Client: How does a minibinder grip a surface where greasy patches lie among charged side chains and exposed backbone? My target is a DNA-binding response regulator from Campylobacterales.

Target: MSVYTLLYVEDDLAVRKQITEFLKRYYKEVYEASSAEEGLELYKRQKPHILLLDIHLGGMSGIELATLVRQKDKKTRILISTAYTNQEFMLEAIELDITRYLIKPMTSEELVKALEKCWQELDANTLVKLADGCFYNREKALLTHHQSPITLRHKEVEILEYFLAHEGKLVRYEMLEESIWEKDVMTRDAIRSQIRNIRKKLQLNLFKNVSGLGYKFTRQNI

Starting binder: MSRERVRRFLDQFLETKEQFEKYRDTGSFDGVTFFSSRGGDMSIDEKIEKIQRLIDVLRELLQ

Folding the sequences together gives this model.
């Protein structure tokens, strides 16, 4: 049984029942939706780890649903299932970081392989190696430094996640203000204080100050 | 467009094409198969041809 939860969006009842019964061999929690609109509601409420989306859903398409999800969420794994071989949808799926694009008819082996790839990506994203002996667990908001656990505060998680998404690039103070402190007035001293707290918890200096502009974050030995 | 993502799609579609070619040649898929009630009008030969076109696009993106 996988620890990950899955939302399956498919408007055809017979197809949805068949695949859901198969998926329940691997998952205790398989959420079902018959439309992209219902799927979006369940995604927001249940926060599944994996989305399996048929493209043609009668209304909003599975690609449109994936696009909406990706506006704010780069972690959830998304699989596309379709009877059709459309070049434009394929190119969109690549840009949306879709894990697998499944063309029907598909075998159970293909579906299992796609799910295993999702698990591998979730495992890698859940436990992030920052340096030798230093890991970050995204689900628990927990750093581990040589097996000694340290809990991150909510804002520290947001900051670390933002830097991981922009690894190796200059993250300007303005970018942090806009992305993380959108509701509140933010000072550069408050930003510096948060980064200093994270650096202390890491027990490593993975944040490099860039002269009055912001910071670069780079993992060691990856 | 990430080259790594393009390569993953290319590898996947090469596998998908092989499976459809096996089905065309043998008349069966191995194991349990999930069909669509929608879009079943396309022949297996037509699906293979369209997958090849997608493969060609992905190869061109990698050049």
């Amino acid at each position: 049984m996988s620890v990950y939860t899955l939302l399956y969006v498919e408007d055809d009842l017979a197809v949805r029942k068949q695949i859901t019964e198969f998926l329940k061999r691997y998952y205790k929690e398989v959420y079902e939706a018959s439309s992209a609109e219902e799927g979006l509601e369940l995604y927001k409420r249940q926060k599944p780890h994996i989305l399996l989306l048929d493209i043609h859903l009668g209304g909003m398409s599975g690609i449109e649903l994936a696009t909406l999800v990706r506006q704010k969420d780069k972690k959830t794994r998304i699989l596309i299932s379709t009877a059709y071989t459309n070049q434009e949808f394929m190119l969109e799926a690549i840009e949306l970081d879709i894990t697998r694009y499944l063309i029907k008819p598909m075998t159970s082996e293909e579906l299992v392989k796609a799910l295993e790839k999702c698990w591998q990506e979730l495992d890698a994203n859940t436990l992030v190696k920052l340096a030798d002996g230093c890991f970050y667990n995204r689900e628990k908001a927990l750093l581990t430094h040589h097996q000694s656990p340290i809990t991150l505060r909510h804002k520290e998680v947001e900051i670390l996640e933002y830097f991981l998404a922009h690894e190796g690039k200059l993250v300007r103070y303005e970018m942090l203000e806009e992305s993380i402190w959108e509701k509140d007035v933010m000072t550069r001293d408050a930003i510096r204080s948060q980064i200093r707290n994270i650096r202390k918890k890491l027990q490593l200096n993975l944040f490099k100050n860039v002269s009055g502009l912001g910071y670069k974050f780079t993992r060691q030995n990856i | 467009m990430s080259r790594e993502r393009v390569r993953r799609f290319l590898d996947q579609f090469l596998e998908t094409k092989e499976q459809f070619e096996k089905y065309r040649d043998t008349g069966s898929f191995d194991g349990v198969t999930f069909f669509s009630s929608r879009g079943g009008d396309m022949s297996i030969d037509e699906k293979i041809e369209k997958i090849q076109r997608l493969i060609d696009v992905l190869r061109e993106l990698l050049q």

Consultant: It must cover the grease while giving polar groups partners. Every structure, gain, loss and tie here is a computational estimate, not a measurement. Mutated positions are the binder's; the residues they touch are the target's.

Client: I begin with F to W at position 29, V to E at 32 and K to D at 50. F29 lies against P105 and T107, V32 pairs backbones with S108, and K50 touches T85.

Consultant: This step outperforms the start in silico and becomes the reference. The old contacts persist, while E32 adds a salt bridge to R25 and D50 a hydrogen bond to T85. Either addition could contribute.

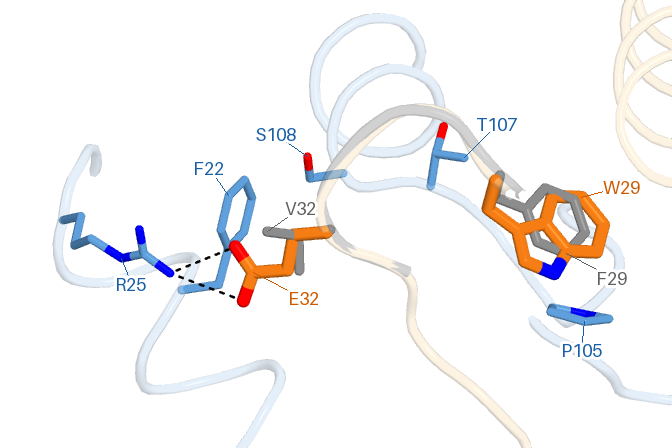
V to E at 32 and F to W at 29 near R25, P105 and S108, with old side chains gray, new ones orange and target residues blue. Here and below, any dashes link polar atoms that lie close in one sampled model; the description keeps to bonds found in a majority of the models.

Client: Next, F to Y at 13, R to L at 38 and D to S at 50? F13 contacts M90, Y101 and I103, R38 grazes Y84, and D50 bonds to T85.

Consultant: Predicted binding is reduced. Y13 keeps its partners, S50 still bonds to T85, and L38 meets P105. Burying a hydroxyl at 13 may be costly.

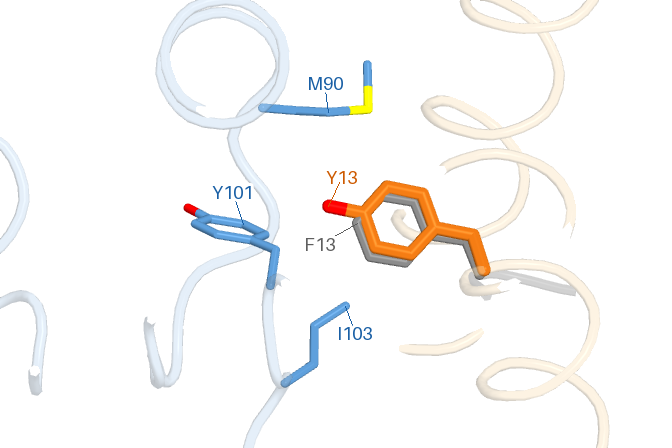
F to Y at 13, beside M90, Y101 and I103.

Client: What about F to W at 9, F to A at 20 and F to N at 34? Helical F9 nestles among M90, A93, I94, I98 and Y101, and F20 touches P105. Loop residue F34 contacts Q18, I19, F22 and M106 through S108, plus L111.

Consultant: That underperforms in silico by a wide margin. W9 reaches only I94 and E95, A20 loses contact, and N34 merely bonds to Q18 through its backbone. Disrupting two hydrophobic anchors together probably explains it.

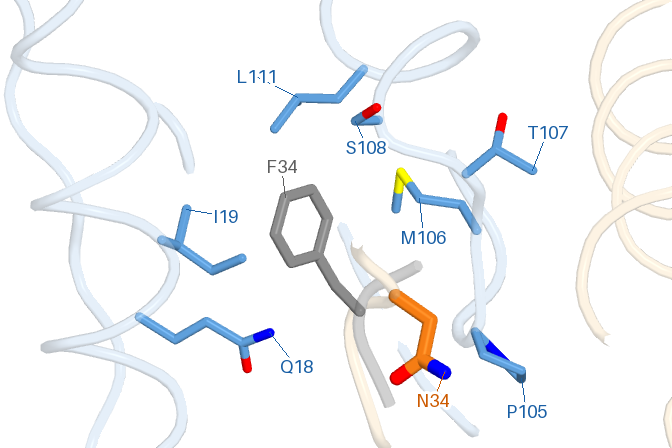
F to N at 34, near Q18, I19 and M106.

Client: And Q to R at 19, W to E at 29 and V to N at 57? Q19 skims E110, W29 covers P105 and T107, and V57 meets Q87 and M90.

Consultant: These are expected to hurt. R19 gains a salt bridge to E110, but E29 disengages and N57 scarcely reaches its partners. Lost nonpolar contact seems to outweigh the charge pair.

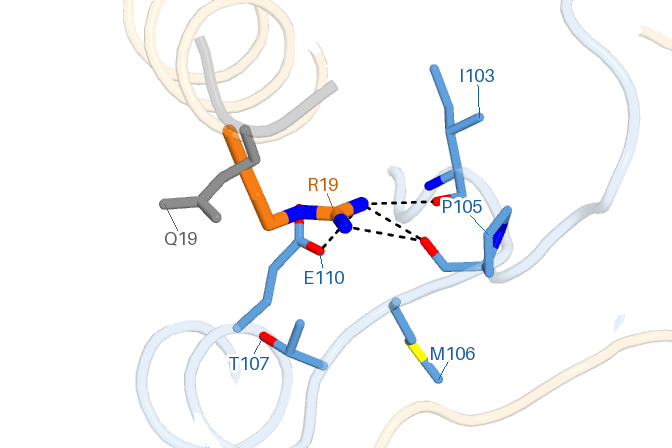
Q to R at 19, near I103, P105 and E110.

Client: Consider R to K at 5, F to M at 34 and R to A at 53. R5 bonds to the I94 and E95 backbone and pairs with D97, F34 fills its pocket, and R53 has no lasting partner.

Consultant: Predicted binding drops. K5 retains only D97, and A53 stays free. M34 misses I19, F22 and L111, suggesting a flexible chain cannot replace the ring.

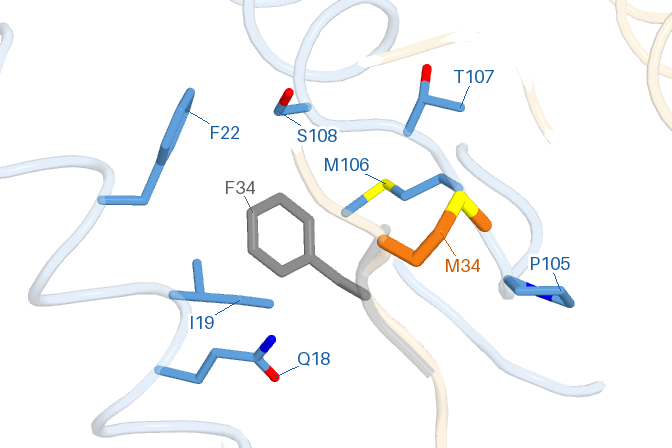
F to M at 34, near I19, F22 and M106.

Client: How about D to L at 30, F to I at 35 and R to F at 38? D30 and R38 brush T107 and Y84 respectively, while F35 rests on P105.

Consultant: The step underperforms in silico. I35 leaves P105, L30 stays marginal, F38 finds no partner, and binder S37 loses its bond to D12. The added grease apparently finds nothing to cover.

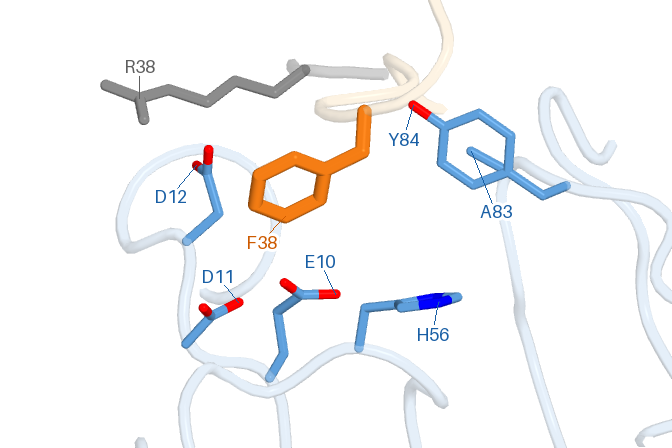
R to F at 38, near D11, H56 and Y84.

Client: Suppose R to K at 5 and F to M at 34, with the same original contacts, accompany G to F at 39, which grazes A83 and Y84?

Consultant: The combination is expected to hurt. F39 reaches P105, but M34 again leaves the pocket and binder E32 loses R25, hinting that the loop shifts.

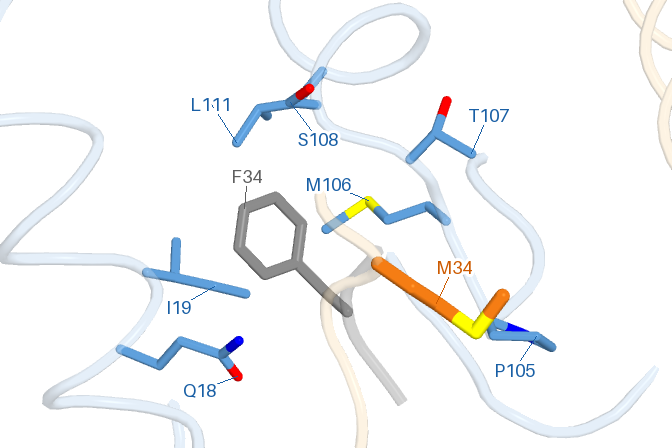
F to M at 34, near Q18, P105 and L111.

Client: Take F to I at 20, F to V at 35 and S to H at 37. Both rings touch P105, and S37 bonds to D12.

Consultant: Predicted binding is reduced. V35 keeps P105, but I20 lets go and H37 forfeits the hydrogen bond. Isoleucine may lack the reach, and histidine may be too bulky.

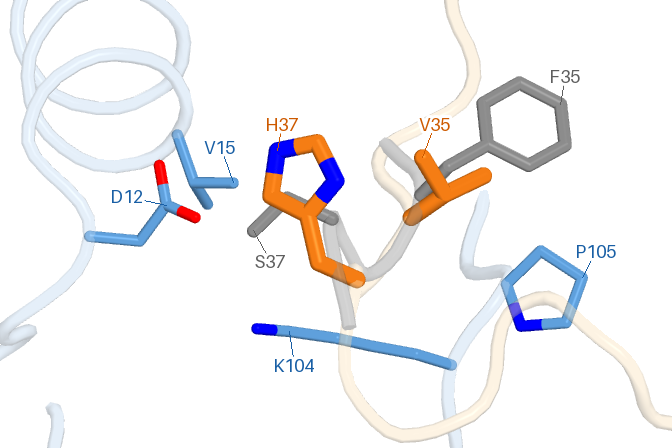
F to V at 35 and S to H at 37, near D12 and P105.

Client: Now F to Y at 9, Q to E at 19 and F to T at 34? The rings occupy their pockets, and Q19 skims E110.

Consultant: In silico, it underperforms. Y9 keeps most contacts and bonds to the I98 backbone, while E19 stays peripheral. T34 touches only T107, making its vacated pocket the likeliest cause.

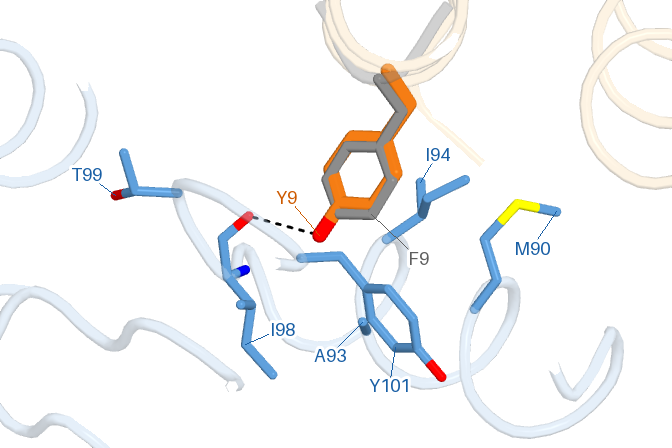
F to Y at 9, among M90, I94, I98 and Y101.

Client: What of M to L at 1, Q to R at 12 and S to R at 36? M1 touches I94 and E95, Q12 contacts R100 and bonds to the Y101 backbone, and S36 meets K104.

Consultant: Expect these to hurt. L1 keeps its contacts and R36 adds D12, but R12 loses the Y101 bond and sits near R100 and K113, where repulsion is plausible.

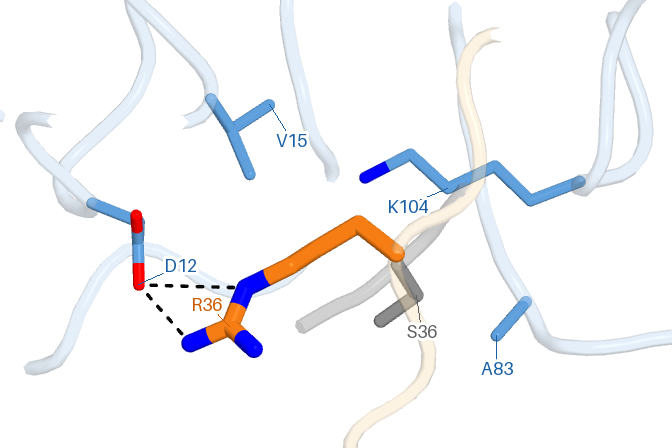
S to R at 36, near D12 and K104.

Client: Then M to S at 1, V to M at 6 and F to Y at 35? M1 and V6 share I94, and F35 rests on P105.

Consultant: Predicted binding is essentially unchanged, so the reference stays. S1 detaches, while M6 and Y35 keep their partners. The terminal contact looks dispensable.

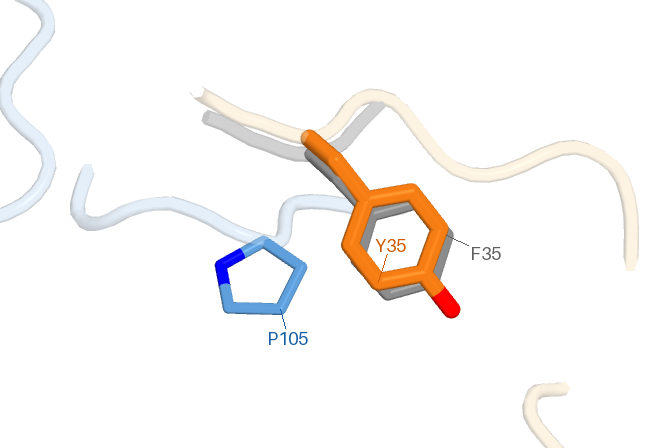
F to Y at 35, beside P105.

Client: And F to V at 9, L to H at 54 and L to F at 61? F9 fills its pocket, L54 spans T85, Q87 and M90, and L61 grazes L91.

Consultant: This underperforms the reference in silico. H54 trades Q87 for N86 and F61 settles on L91, but V9 retains only I94, probably leaving a cavity.

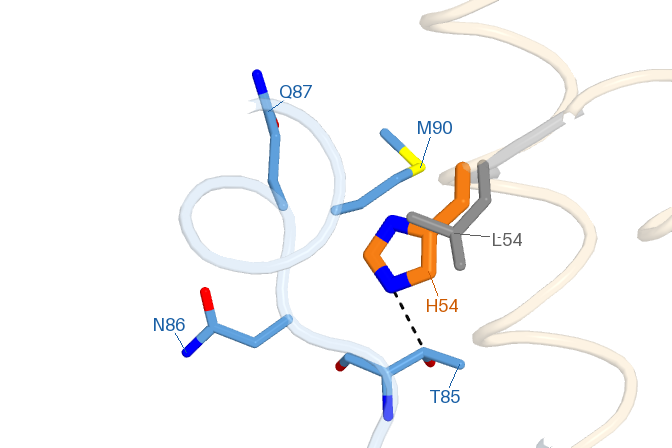
L to H at 54, near T85, N86 and M90.

Client: How do M to F at 1, Q to H at 19 and D to S at 50 fare? M1 touches I94 and E95, Q19 skims E110, and D50 bonds to T85.

Consultant: They leave predicted binding about level and are not kept. F1 adds L91 and H19 bonds to E110, without evident benefit. S50 still bonds to T85, so a charge there seems optional.

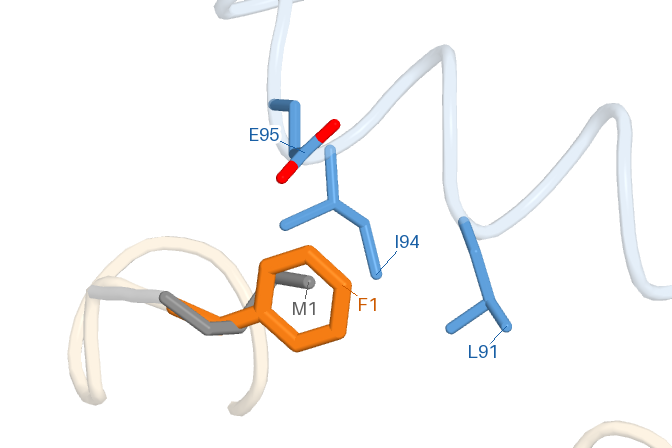
M to F at 1, beside L91, I94 and E95.

Client: Try R to N at 8, W to D at 29 and F to M at 34. R8 pairs with D97 and E121, W29 covers P105 and T107, and F34 fills its pocket.

Consultant: Predicted binding falls. N8 and D29 lose contact, and M34 reaches only P105 through T107. Any of these losses could be responsible.

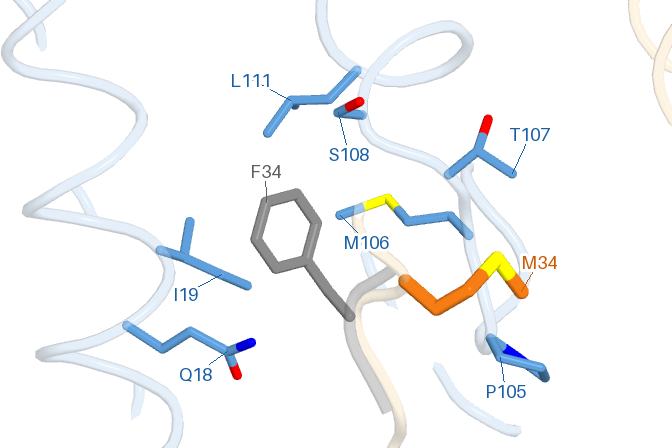
F to M at 34, near P105, M106 and T107.

Client: What about V to A at 6, G to K at 39 and V to P at 57? V6 touches I94, G39 grazes A83 and Y84, and V57 meets Q87 and M90.

Consultant: They are expected to hurt. A6 hardly reaches I94, K39 gains nothing, and P57 loses M90. Proline may also distort the binder's second helix.

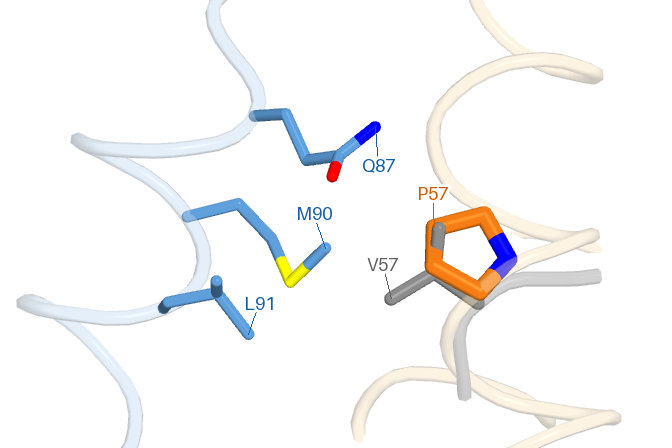
V to P at 57, near Q87 and M90.

Client: Next, E to I at 32, T to V at 33 and I to V at 51? E32 pairs with R25 and the S108 backbone, T33 touches P105, and I51 touches I103.

Consultant: It ties in silico, and the reference stands. V33 keeps P105 and V51 recedes from I103. I32 preserves the backbone bond and meets F22, perhaps compensating for the lost salt bridge.

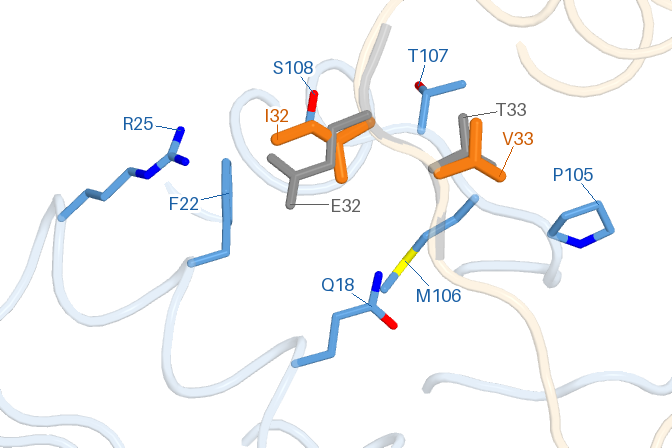
E to I at 32 and T to V at 33, near F22, R25 and P105.

Client: And R to V at 5, Q to G at 12 and F to Y at 20? R5 engages I94, E95 and D97, Q12 contacts R100 and Y101, and F20 touches P105.

Consultant: Predicted binding is improved, making this the reference. V5 rests on I94, and G12's backbone bonds to R100. Y20 keeps P105 and hydrogen-bonds to the backbone of I103, K104 and P105. Its hydroxyl plausibly drives the gain, though no variant isolates it.

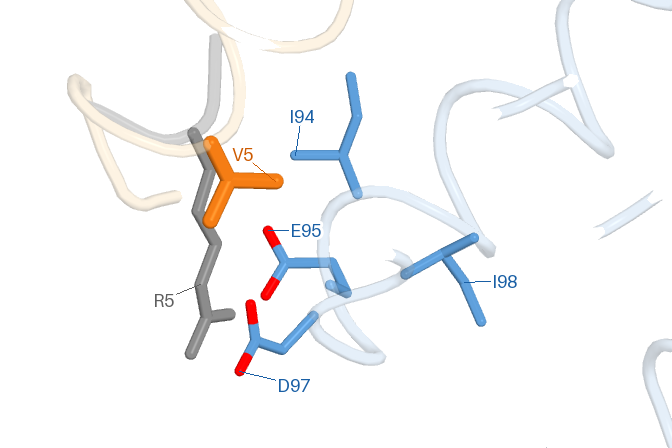
R to V at 5, near I94, E95 and D97.

Client: Which design is best overall?

Consultant: That one, carrying the mutations from the first and last steps. It outperforms the start in silico, with a confidently modelled interface.

Final binder: MSREVVRRFLDGFLETKEQYEKYRDTGSWDGETFFSSRGGDMSIDEKIEDIQRLIDVLRELLQ

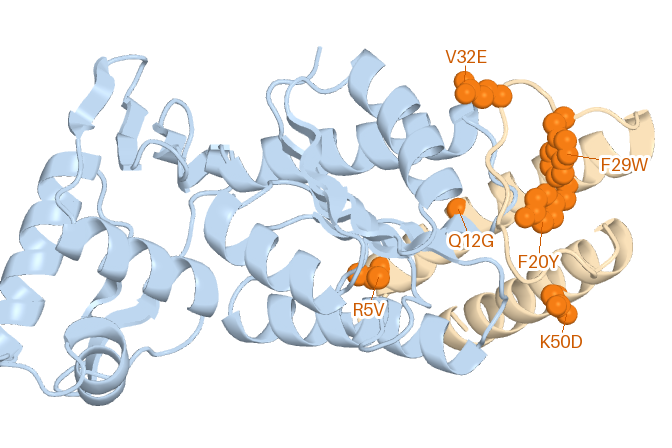
The final complex, with the target pale blue, the binder pale orange and side chains that differ from the start as orange spheres.

Client: So what does this target want?

Consultant: The predictions favor phenylalanine anchors at binder positions 9 and 34, one against the target's M90, I94 and Y101, the other against I19, F22 and L111. Binder F13, L54 and V57 add cover around target M90. Beside target P105, they favor aromatics at 20, 29 and 35, with tyrosine at 20 reaching exposed backbone.

Among polar contacts, they favor keeping binder R8 by D97 and E121, S37 by D12, and a small hydrogen-bonding side chain at 50 by T85. Positions 1 and 32 appear tolerant.

They disfavor shrinking either anchor, acids at 29, positive charge at 12, hydrophobes at 38 and proline at 57. Since mutations always come in groups, each preference remains an inference.